Changing a minibinder against an EfeO-type cupredoxin-like protein

The target is an EfeO-type cupredoxin-like domain-containing protein from Actinomycetota.

Target sequence: MKRILVAVGLLTALTACSSSSEVAPTETIAAESSVVDAAAVIEISVIVGENSGPDRTETVALGSTVRISLLNSGSEDDFHLHGYDVASGEVPAGEEAVIEFVADAAGEFELESHVTGEVLLVITVQ

Starting binder sequence: GYYYYDDDNYYYYYDGDNYYYLYYERDGDRYNYYTYDSRKDRFRRITGSEEDLRRAIERFKRRYAQ

Computed backbone of the complex, before any changes:
């Protein structure tokens, strides 16, 4: 929206320096050609309420197979990775679930508890 | 909270020291939504469906709107 763009624009005099958008340093150059590397499975372990939250960010390479293991330490829940539209289904209290997907679209994606409405982590695919 | 504002595709909360916003735009049959947390200086651009966006807005409102 035009209103917020003006404010952000002024604050982002340091945008080039914010750094976290520095994709160039690595790697990614040939990353796409290695998208078929089935041996590259990225394991992400989530213990709900202990190492989870909107501040948690996990970066994975475009084309990776990602396996998210969720230990549901709370009440019965259903965890959803937005964008990729994969979900754990119903996970009873104290049980584990696995969400697995191929990270074939670049961007940032939220893993959310559909019972509590809280974000457990954000996955950056690049 | 102290000051809550929403208008069309923009949601904003200011608690006297820090501000937080969610802004979204349609991108084809999906949405991009941009969130900012001034306390952490954390900006994110999240991609998702209309349902994903509605949940993100609901989360923002639940946290900040009275």
């Amino acid at each position: 929206m035009k209103r917020i763009l003006v404010a952000v624009g002024l604050l982002t005099a340091l945008t080039a320096c914010s750094s976290s958008s520095e994709v160039a340093p690595t790697e990614t150059i040939a990353a796409e050609s290695s998208v078929v590397d089935a041996a590259a499975v990225i394991e992400i372990s989530v213990i709900v309420g202990e190492n989870s939250g909107p501040d948690r960010t996990e970066t994975v390479a475009l084309g990776s197979t990602v396996r998210i293991s969720l230990l549901n330490s709370g009440s019965e829940d259903d965890f959803h990775l937005h964008g990729y539209d994969v979900a754990s289904g119903e996970v009873p209290a104290g049980e584990e679930a696995v969400i697995e997907f191929v990270a074939d679209a670049a961007g940032e994606f939220e893993l959310e508890s559909h019972v509590t409405g809280e974000v457990l982590l954000v996955i950056t695919v690049q | 909270g102290y000051y809550y504002y929403d208008d069309d595709n923009y949601y904003y909360y200011y608690d006297g020291d820090n501000y937080y916003y969610l802004y979204y735009e349609r991108d084809g049959d999906r949405y991009n939504y941009y969130t900012y947390d001034s306390r952490k200086d954390r900006f994110r651009r999240i991609t998702g469906s209309e349902e994903d966006l509605r949940r993100a807005i609901e989360r923002f409102k639940r946290r900040y709107a009275q």

All structures and binding outcomes here are computed predictions, not laboratory measurements.

The first variant changes the binder's Arg30 to Met, Ile46 to Phe and Thr47 to Lys. Arg30 hydrogen bonds to the backbone of target Gly83. On the binder's fifth strand, Ile46 rests against target Glu108 and Glu110, while Thr47 pairs backbone to backbone with Glu108. Predicted affinity rises sharply, and this becomes the template, the design on which further changes are made.

In a shifted pose, Met30 lies against target Gly83, Phe46 extends its reach to target Val122, and Lys47 keeps the backbone pairing while touching target Gly107 and Phe109. Binder Tyr33 gains a hydrogen bond to target His82, though Lys40 and Arg44 on the binder give up polar contacts. Fuller packing along the target's strands may explain the gain, but no single change can be credited.

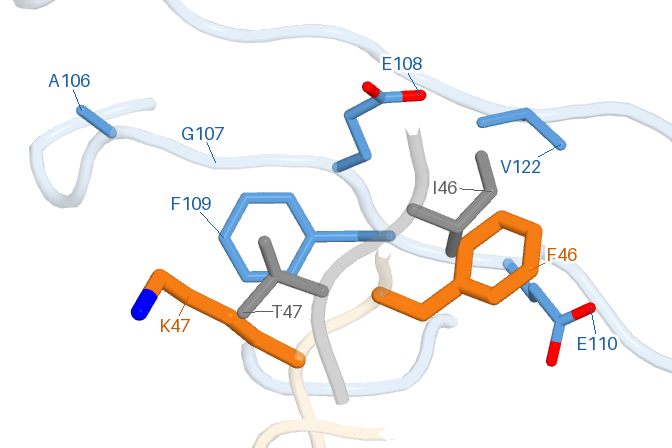
Thr47 to Lys and Ile46 to Phe, with old side chains gray, new ones orange, and target Ala106 through Glu110 and Val122 blue. These views use one predicted model apiece and draw its polar contacts as dashes; the description keeps to bonds found in a majority of the models.

Next come Phe46 to His and Glu51 to Asn. Phe46 sits against target Glu108, Glu110 and Val122, while Glu51, in the binder's helix, only grazes target His114. The variant comes out far behind in the prediction, with no reliable placement on the target. A smaller, more polar ring may be a poor partner for Val122, although the helix change could also contribute.

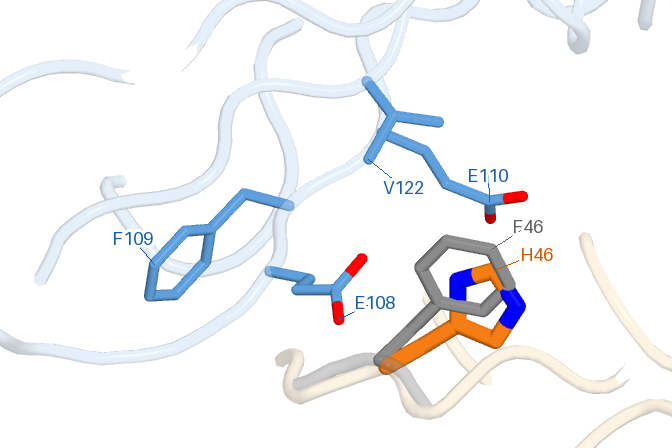
Phe46 to His, laid onto the template's pose, beside target Glu108, Phe109, Glu110 and Val122.

Tyr5 to Glu alters a residue on the binder's first strand that has no lasting contact with the target. The change is expected to help, and it joins the template. Glu5 makes no lasting contact either, but the pose adjusts: binder Lys40 regains a salt bridge to target Asp55, and binder Arg44 a hydrogen bond to target Thr57. The benefit appears to be indirect.

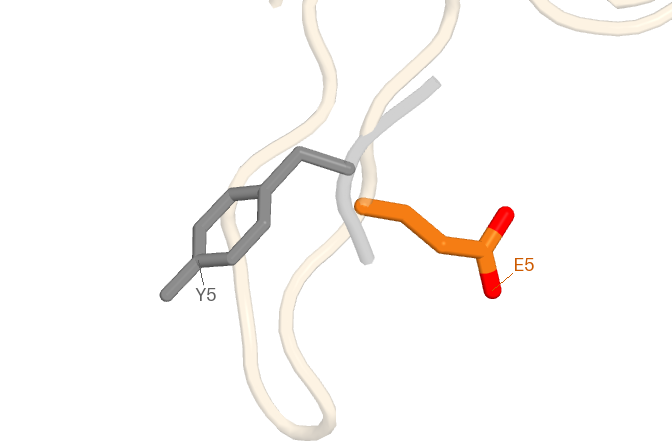
Tyr5 to Glu, with no target residue near enough to show.

The next variant pairs Tyr33 to Met with Phe46 to Val. Tyr33, on the fourth strand, hydrogen bonds to target His82 and Glu110, and Phe46 spans target Glu108, Glu110 and Val122. Predicted affinity falls steeply. Met33 has no steady partner, Val46 falls short of Val122, and the displaced binder loses polar links to target Asp55, Thr57 and Glu108. Methionine lacks tyrosine's hydroxyl and valine lacks phenylalanine's reach, so either could be responsible.

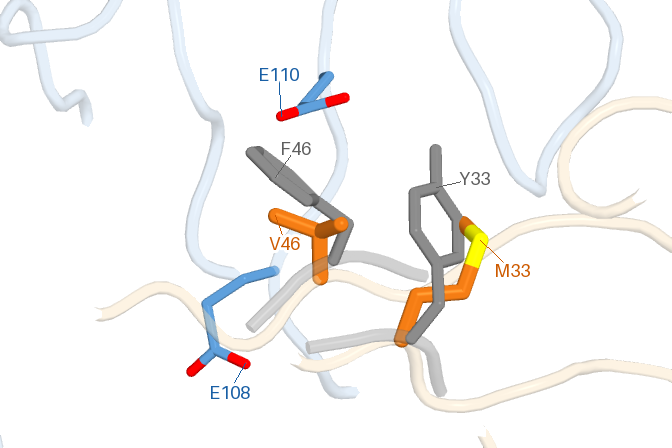
Phe46 to Val and Tyr33 to Met near target Glu108 and Glu110, with the template laid onto the new pose.

Another variant combines Glu5 to Tyr, Asn9 to Asp and Lys47 to Thr. Of these binder residues only Lys47 steadily engages the target, at Gly107, Glu108 and Phe109. The set is computed to be strongly unfavorable. Thr47 retains the backbone bond and the Phe109 contact but leaves Gly107. That lost packing may add to the cost of undoing the helpful change at position 5.

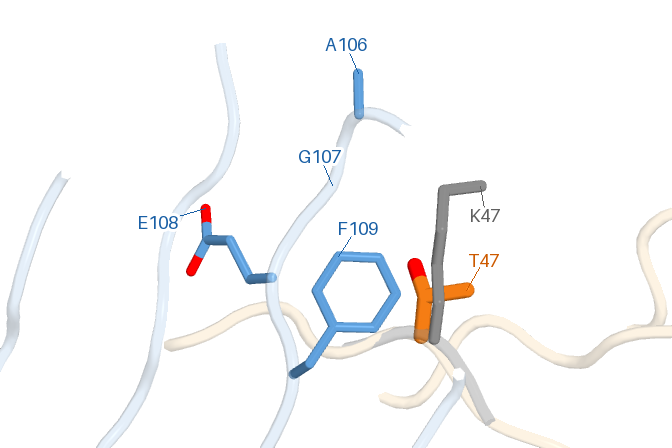
Lys47 to Thr beside target Ala106, Gly107, Glu108 and Phe109.

Tyr33 to Arg, Asp52 to Asn and Arg55 to Phe are tried together. Tyr33 bonds to target His82 and Glu110. From the helix, Asp52 meets target His82 and Gly83, while Arg55 forms a salt bridge with target Glu112 and hydrogen bonds to target His114. This variant is predicted to bind much more weakly, and its position on the target is uncertain. Phenylalanine can supply neither the charge nor the hydrogen bonds of Arg55, which is one plausible cause among several.

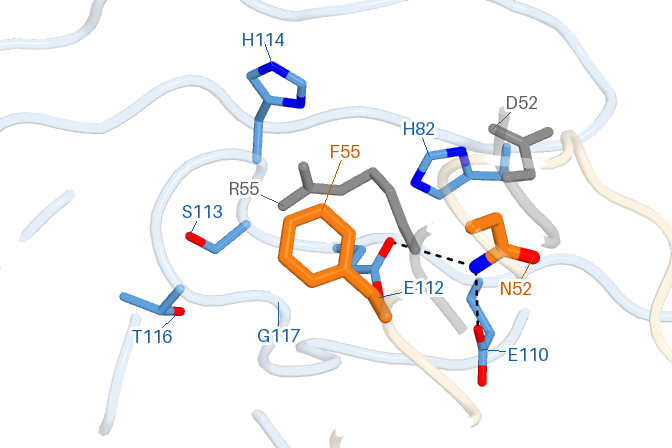
Arg55 to Phe and Asp52 to Asn, with target residues including His82, Glu112 and His114.

Now Lys47 to Thr is made alone, where the lysine lies along target Gly107, Glu108 and Phe109. It is expected to hurt considerably. The pose shifts, and Thr47 holds only the backbone bond to Glu108. Binder Arg44 picks up a hydrogen bond to the backbone of target Pro54, but this does not compensate. The side chain evidently matters beyond strand pairing, perhaps because lysine offers a long packing surface and a positive charge near an acidic site.

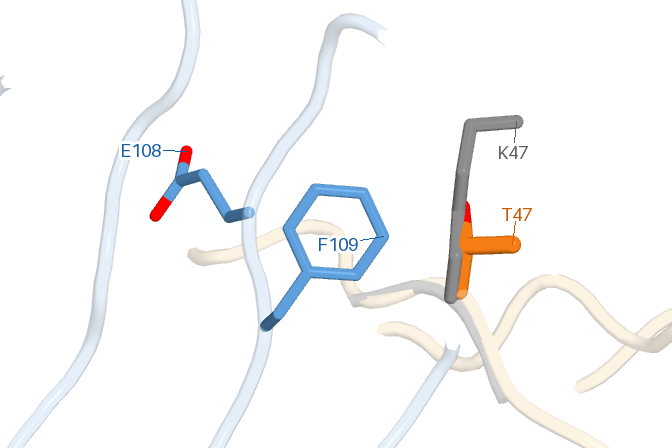
Lys47 to Thr near target Glu108 and Phe109, with the template laid onto the new pose.

Asp27 to Glu lengthens a side chain on the binder's third strand that has no regular target partner. Predicted affinity is about the same, so the template keeps Asp27. The glutamate preserves the charge and also stays out of the interface, which probably explains the indifference.

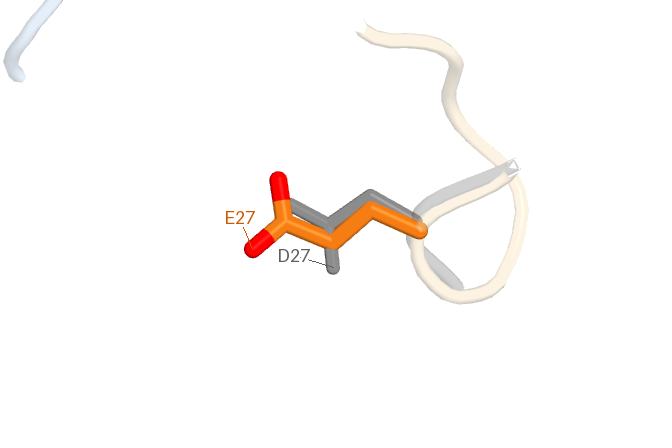
Asp27 to Glu, with the template laid onto the new pose and no target residue nearby.

The following variant makes Tyr12 to Phe on the second strand and Phe43 to Leu on the fifth. Neither binder residue consistently touches the target. The pair comes out ahead in the prediction, and both changes enter the template. The replacements form no steady contacts, so the interface does not explain the gain. A subtle effect on the binder's own fold is possible.

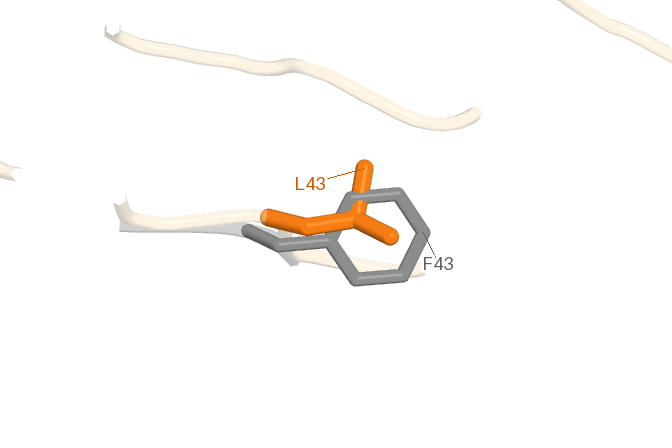
Phe43 to Leu, with no target residue within drawing range.

Arg44 to Leu replaces a fifth-strand residue that hydrogen bonds to target Pro54 and Thr57, forms a salt bridge with target Glu108 and leans on target Val122. Predicted affinity drops a long way, and no dependable bound arrangement emerges. Leucine could in principle supply the nonpolar contact, so arginine's reach and charged, hydrogen-bonding tip are probably what is missed.

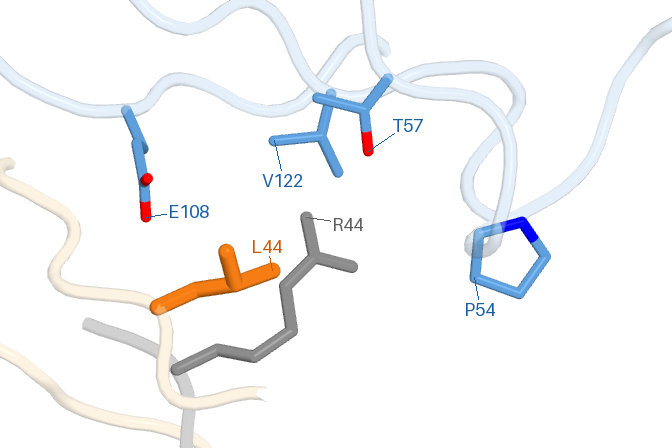
Arg44 to Leu among target Pro54, Thr57, Glu108 and Val122.

Lys47 to Arg comes with Ser49 to Asp. In the current template, Lys47 runs along the target from Ala106 to Phe109, while Ser49 sits in a binder loop without a steady partner. The combination is computed to be highly unfavorable, leaving no trustworthy pose to inspect. Arginine's broad tip may fit poorly despite its similar charge, or the added aspartate may be repelled by the acidic target.

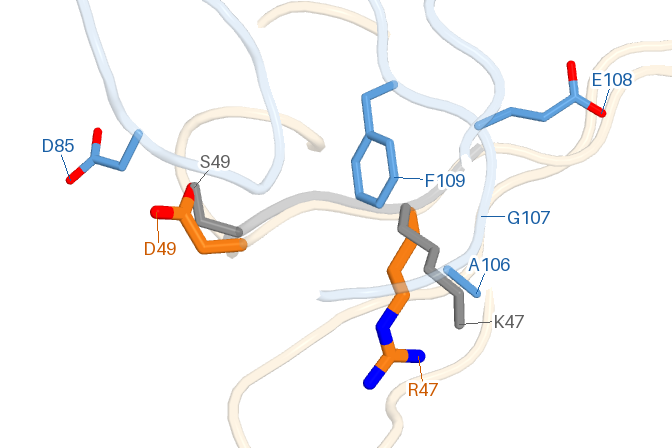
Lys47 to Arg and Ser49 to Asp, laid onto the template's pose, near target Asp85 and Ala106 through Phe109.

The next changes are Arg42 to Glu, Arg45 to Leu and Arg59 to Phe. Arg42 pairs with target Asp55, and Arg45 just brushes target Glu108. Arg59, on the helix, forms salt bridges with target Glu110 and Glu112 and also contacts target Gly117 and Val119. The variant lands far behind in the prediction and cannot be placed with confidence. Removing so much positive charge, and putting an acid near Asp55, likely spoils the electrostatic match.

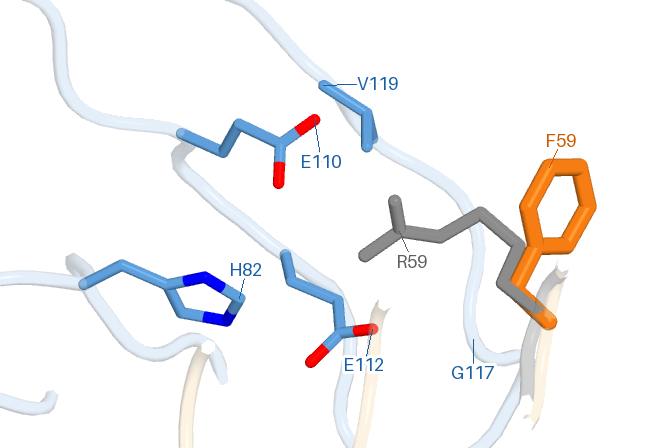
Arg59 to Phe, laid onto the template's pose, with target residues including Glu110, Glu112 and Val119.

Phe60 to Trp enlarges a residue in the binder's helix that makes no sustained target contact. The prediction is essentially level, and the change is not kept. Trp60 also stays off the target, while binder Arg44 trades target Thr57, Glu108 and Val122 for a salt bridge to target Asp55. This suggests that the arginine has more than one workable arrangement.

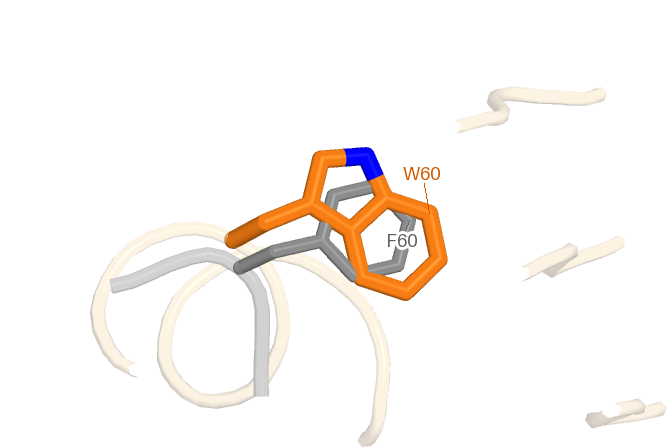
Phe60 to Trp, with no target residue close enough to appear.

Lys40 to Arg, Arg55 to Lys and Arg63 to His form the next variant. Lys40 reaches from a loop to target Asp55, Arg55 holds target Glu112 and His114, and Arg63 has no stable partner. Binding is predicted to be much weaker, with the pose unresolved. Lysine keeps the charge at position 55 but may not reproduce arginine's spread of hydrogen bonds. The other changes cannot be ruled out as causes.

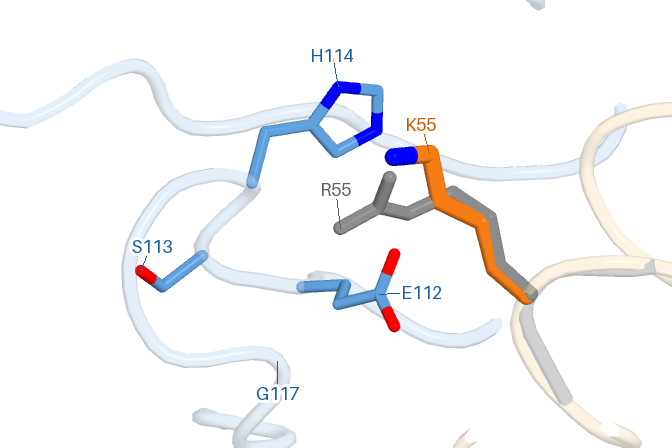
Arg55 to Lys, laid onto the template's pose, beside target Glu112, Ser113, His114 and Gly117.

Asp7 to Glu changes a binder loop residue with no persistent target contact. It is computed to be roughly neutral, and the template stands. Glu7 finds no partner either, as might be expected of a conservative swap outside the interface.

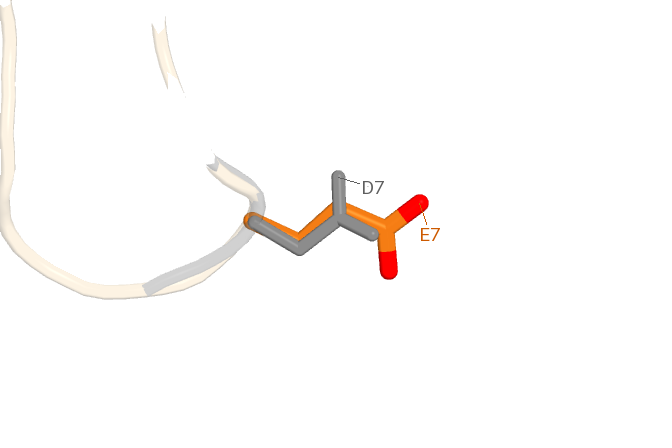
Asp7 to Glu, with the template laid onto the new pose and no target residue in range.

Arg59 to Tyr is made on its own. The arginine bridges target Glu110 and Glu112, hydrogen bonds to the backbone of target Gly117 and rests on target Val119. The change is expected to hurt badly, and no convincing complex is modelled. Tyrosine can pack and donate a hydrogen bond but cannot form salt bridges, which points to a need for positive charge beside these glutamates.

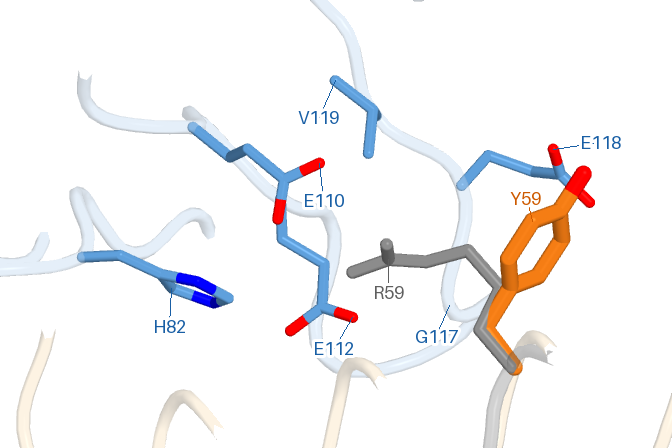
Arg59 to Tyr, laid onto the template's pose, with target residues including Glu110, Glu112, Gly117 and Val119.

Another variant carries Met30 to Phe, Arg59 to Asn and Arg63 to Lys. Met30 lies against target Gly83, Arg59 engages the same glutamates and their neighbors, and Arg63 has no steady hold on the target. Predicted affinity falls markedly. In the shifted pose, Phe30 only skims Gly83 and Lys63 remains unpartnered. Asn59 hydrogen bonds to target Glu112 and Gly117 but loses the salt bridges and the contact with target Val119. Neutral hydrogen bonds seem a poor substitute here, though looser packing at position 30 may share the blame.

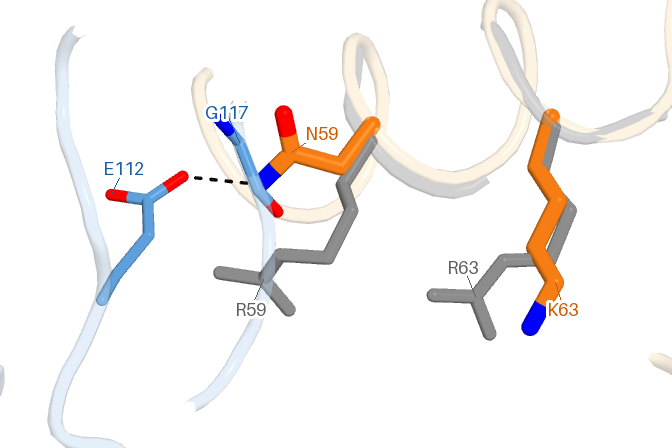
Arg59 to Asn and Arg63 to Lys near target Glu112 and Gly117, with the template laid onto the new pose.

Asn32 to Asp is combined with Lys40 to Arg and Lys47 to Ser. Asn32 has no regular target contact, Lys40 pairs with target Asp55, and Lys47 follows target Ala106 through Phe109. The variant comes out far behind in the prediction. Asp32 finds no partner and Arg40 preserves the salt bridge, while Ser47 keeps Glu108 and Phe109 but loses Ala106 and Gly107. As with threonine, a short, neutral residue at 47 is a likely cause, possibly compounded by the extra negative charge at 32.

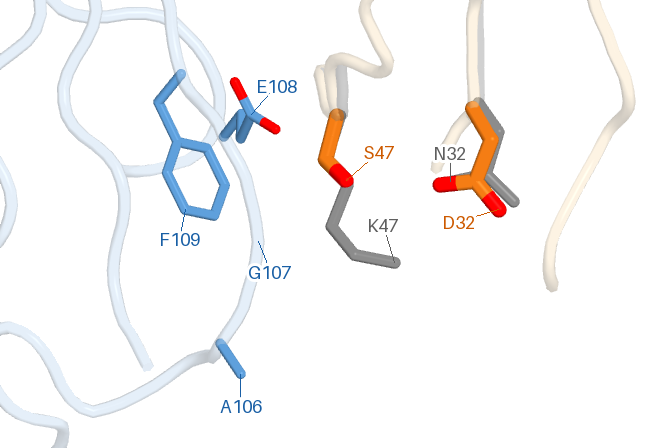
Lys47 to Ser and Asn32 to Asp, with target Ala106, Gly107, Glu108 and Phe109.

The best design overall carries Tyr5 to Glu, Tyr12 to Phe, Arg30 to Met, Phe43 to Leu, Ile46 to Phe and Thr47 to Lys. It is predicted to bind far more tightly than the starting binder, with a confidently modelled interface.

Final binder sequence: GYYYEDDDNYYFYYDGDNYYYLYYERDGDMYNYYTYDSRKDRLRRFKGSEEDLRRAIERFKRRYAQ

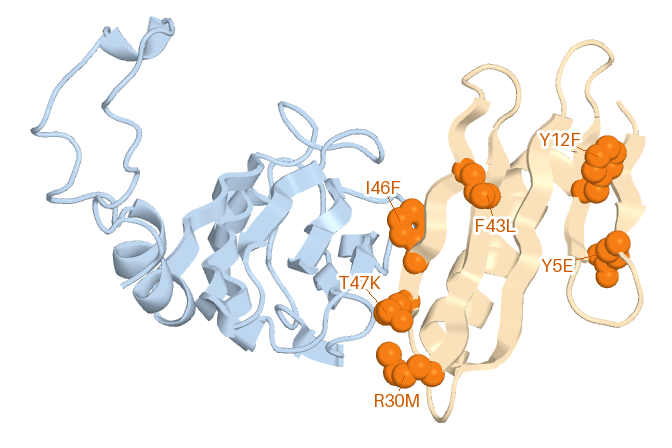
The whole final complex, with the target pale blue, the binder pale orange and side chains that differ from the start as orange spheres.

Against this target, the predictions favor long, positively charged side chains facing an acidic surface. The clearest cases are binder Arg44, near target Thr57 and Glu108, and binder Arg59, at target Glu110 and Glu112. Lysine is favored at binder position 47, where the backbone pairs with target Glu108 and the residue covers target Ala106, Gly107 and Phe109.

Support for the other positions comes from combined changes and is less certain. It favors arginine at 55 for target Glu112 and His114, basic residues at 40 and 42 for target Asp55, a large nonpolar ring at 46 that reaches target Val122, and a hydrogen-bonding tyrosine at 33 for target His82 and Glu110. Binder Met30 and Asp52 complete the interface around target Gly83.

The predictions disfavor replacing interface arginines with neutral residues or shortening the side chain at 47, and they give no assurance that lysine and arginine are interchangeable. Added acids near the interface deserve caution, whereas changes outside it, including glutamate at position 5, can be neutral or even favorable.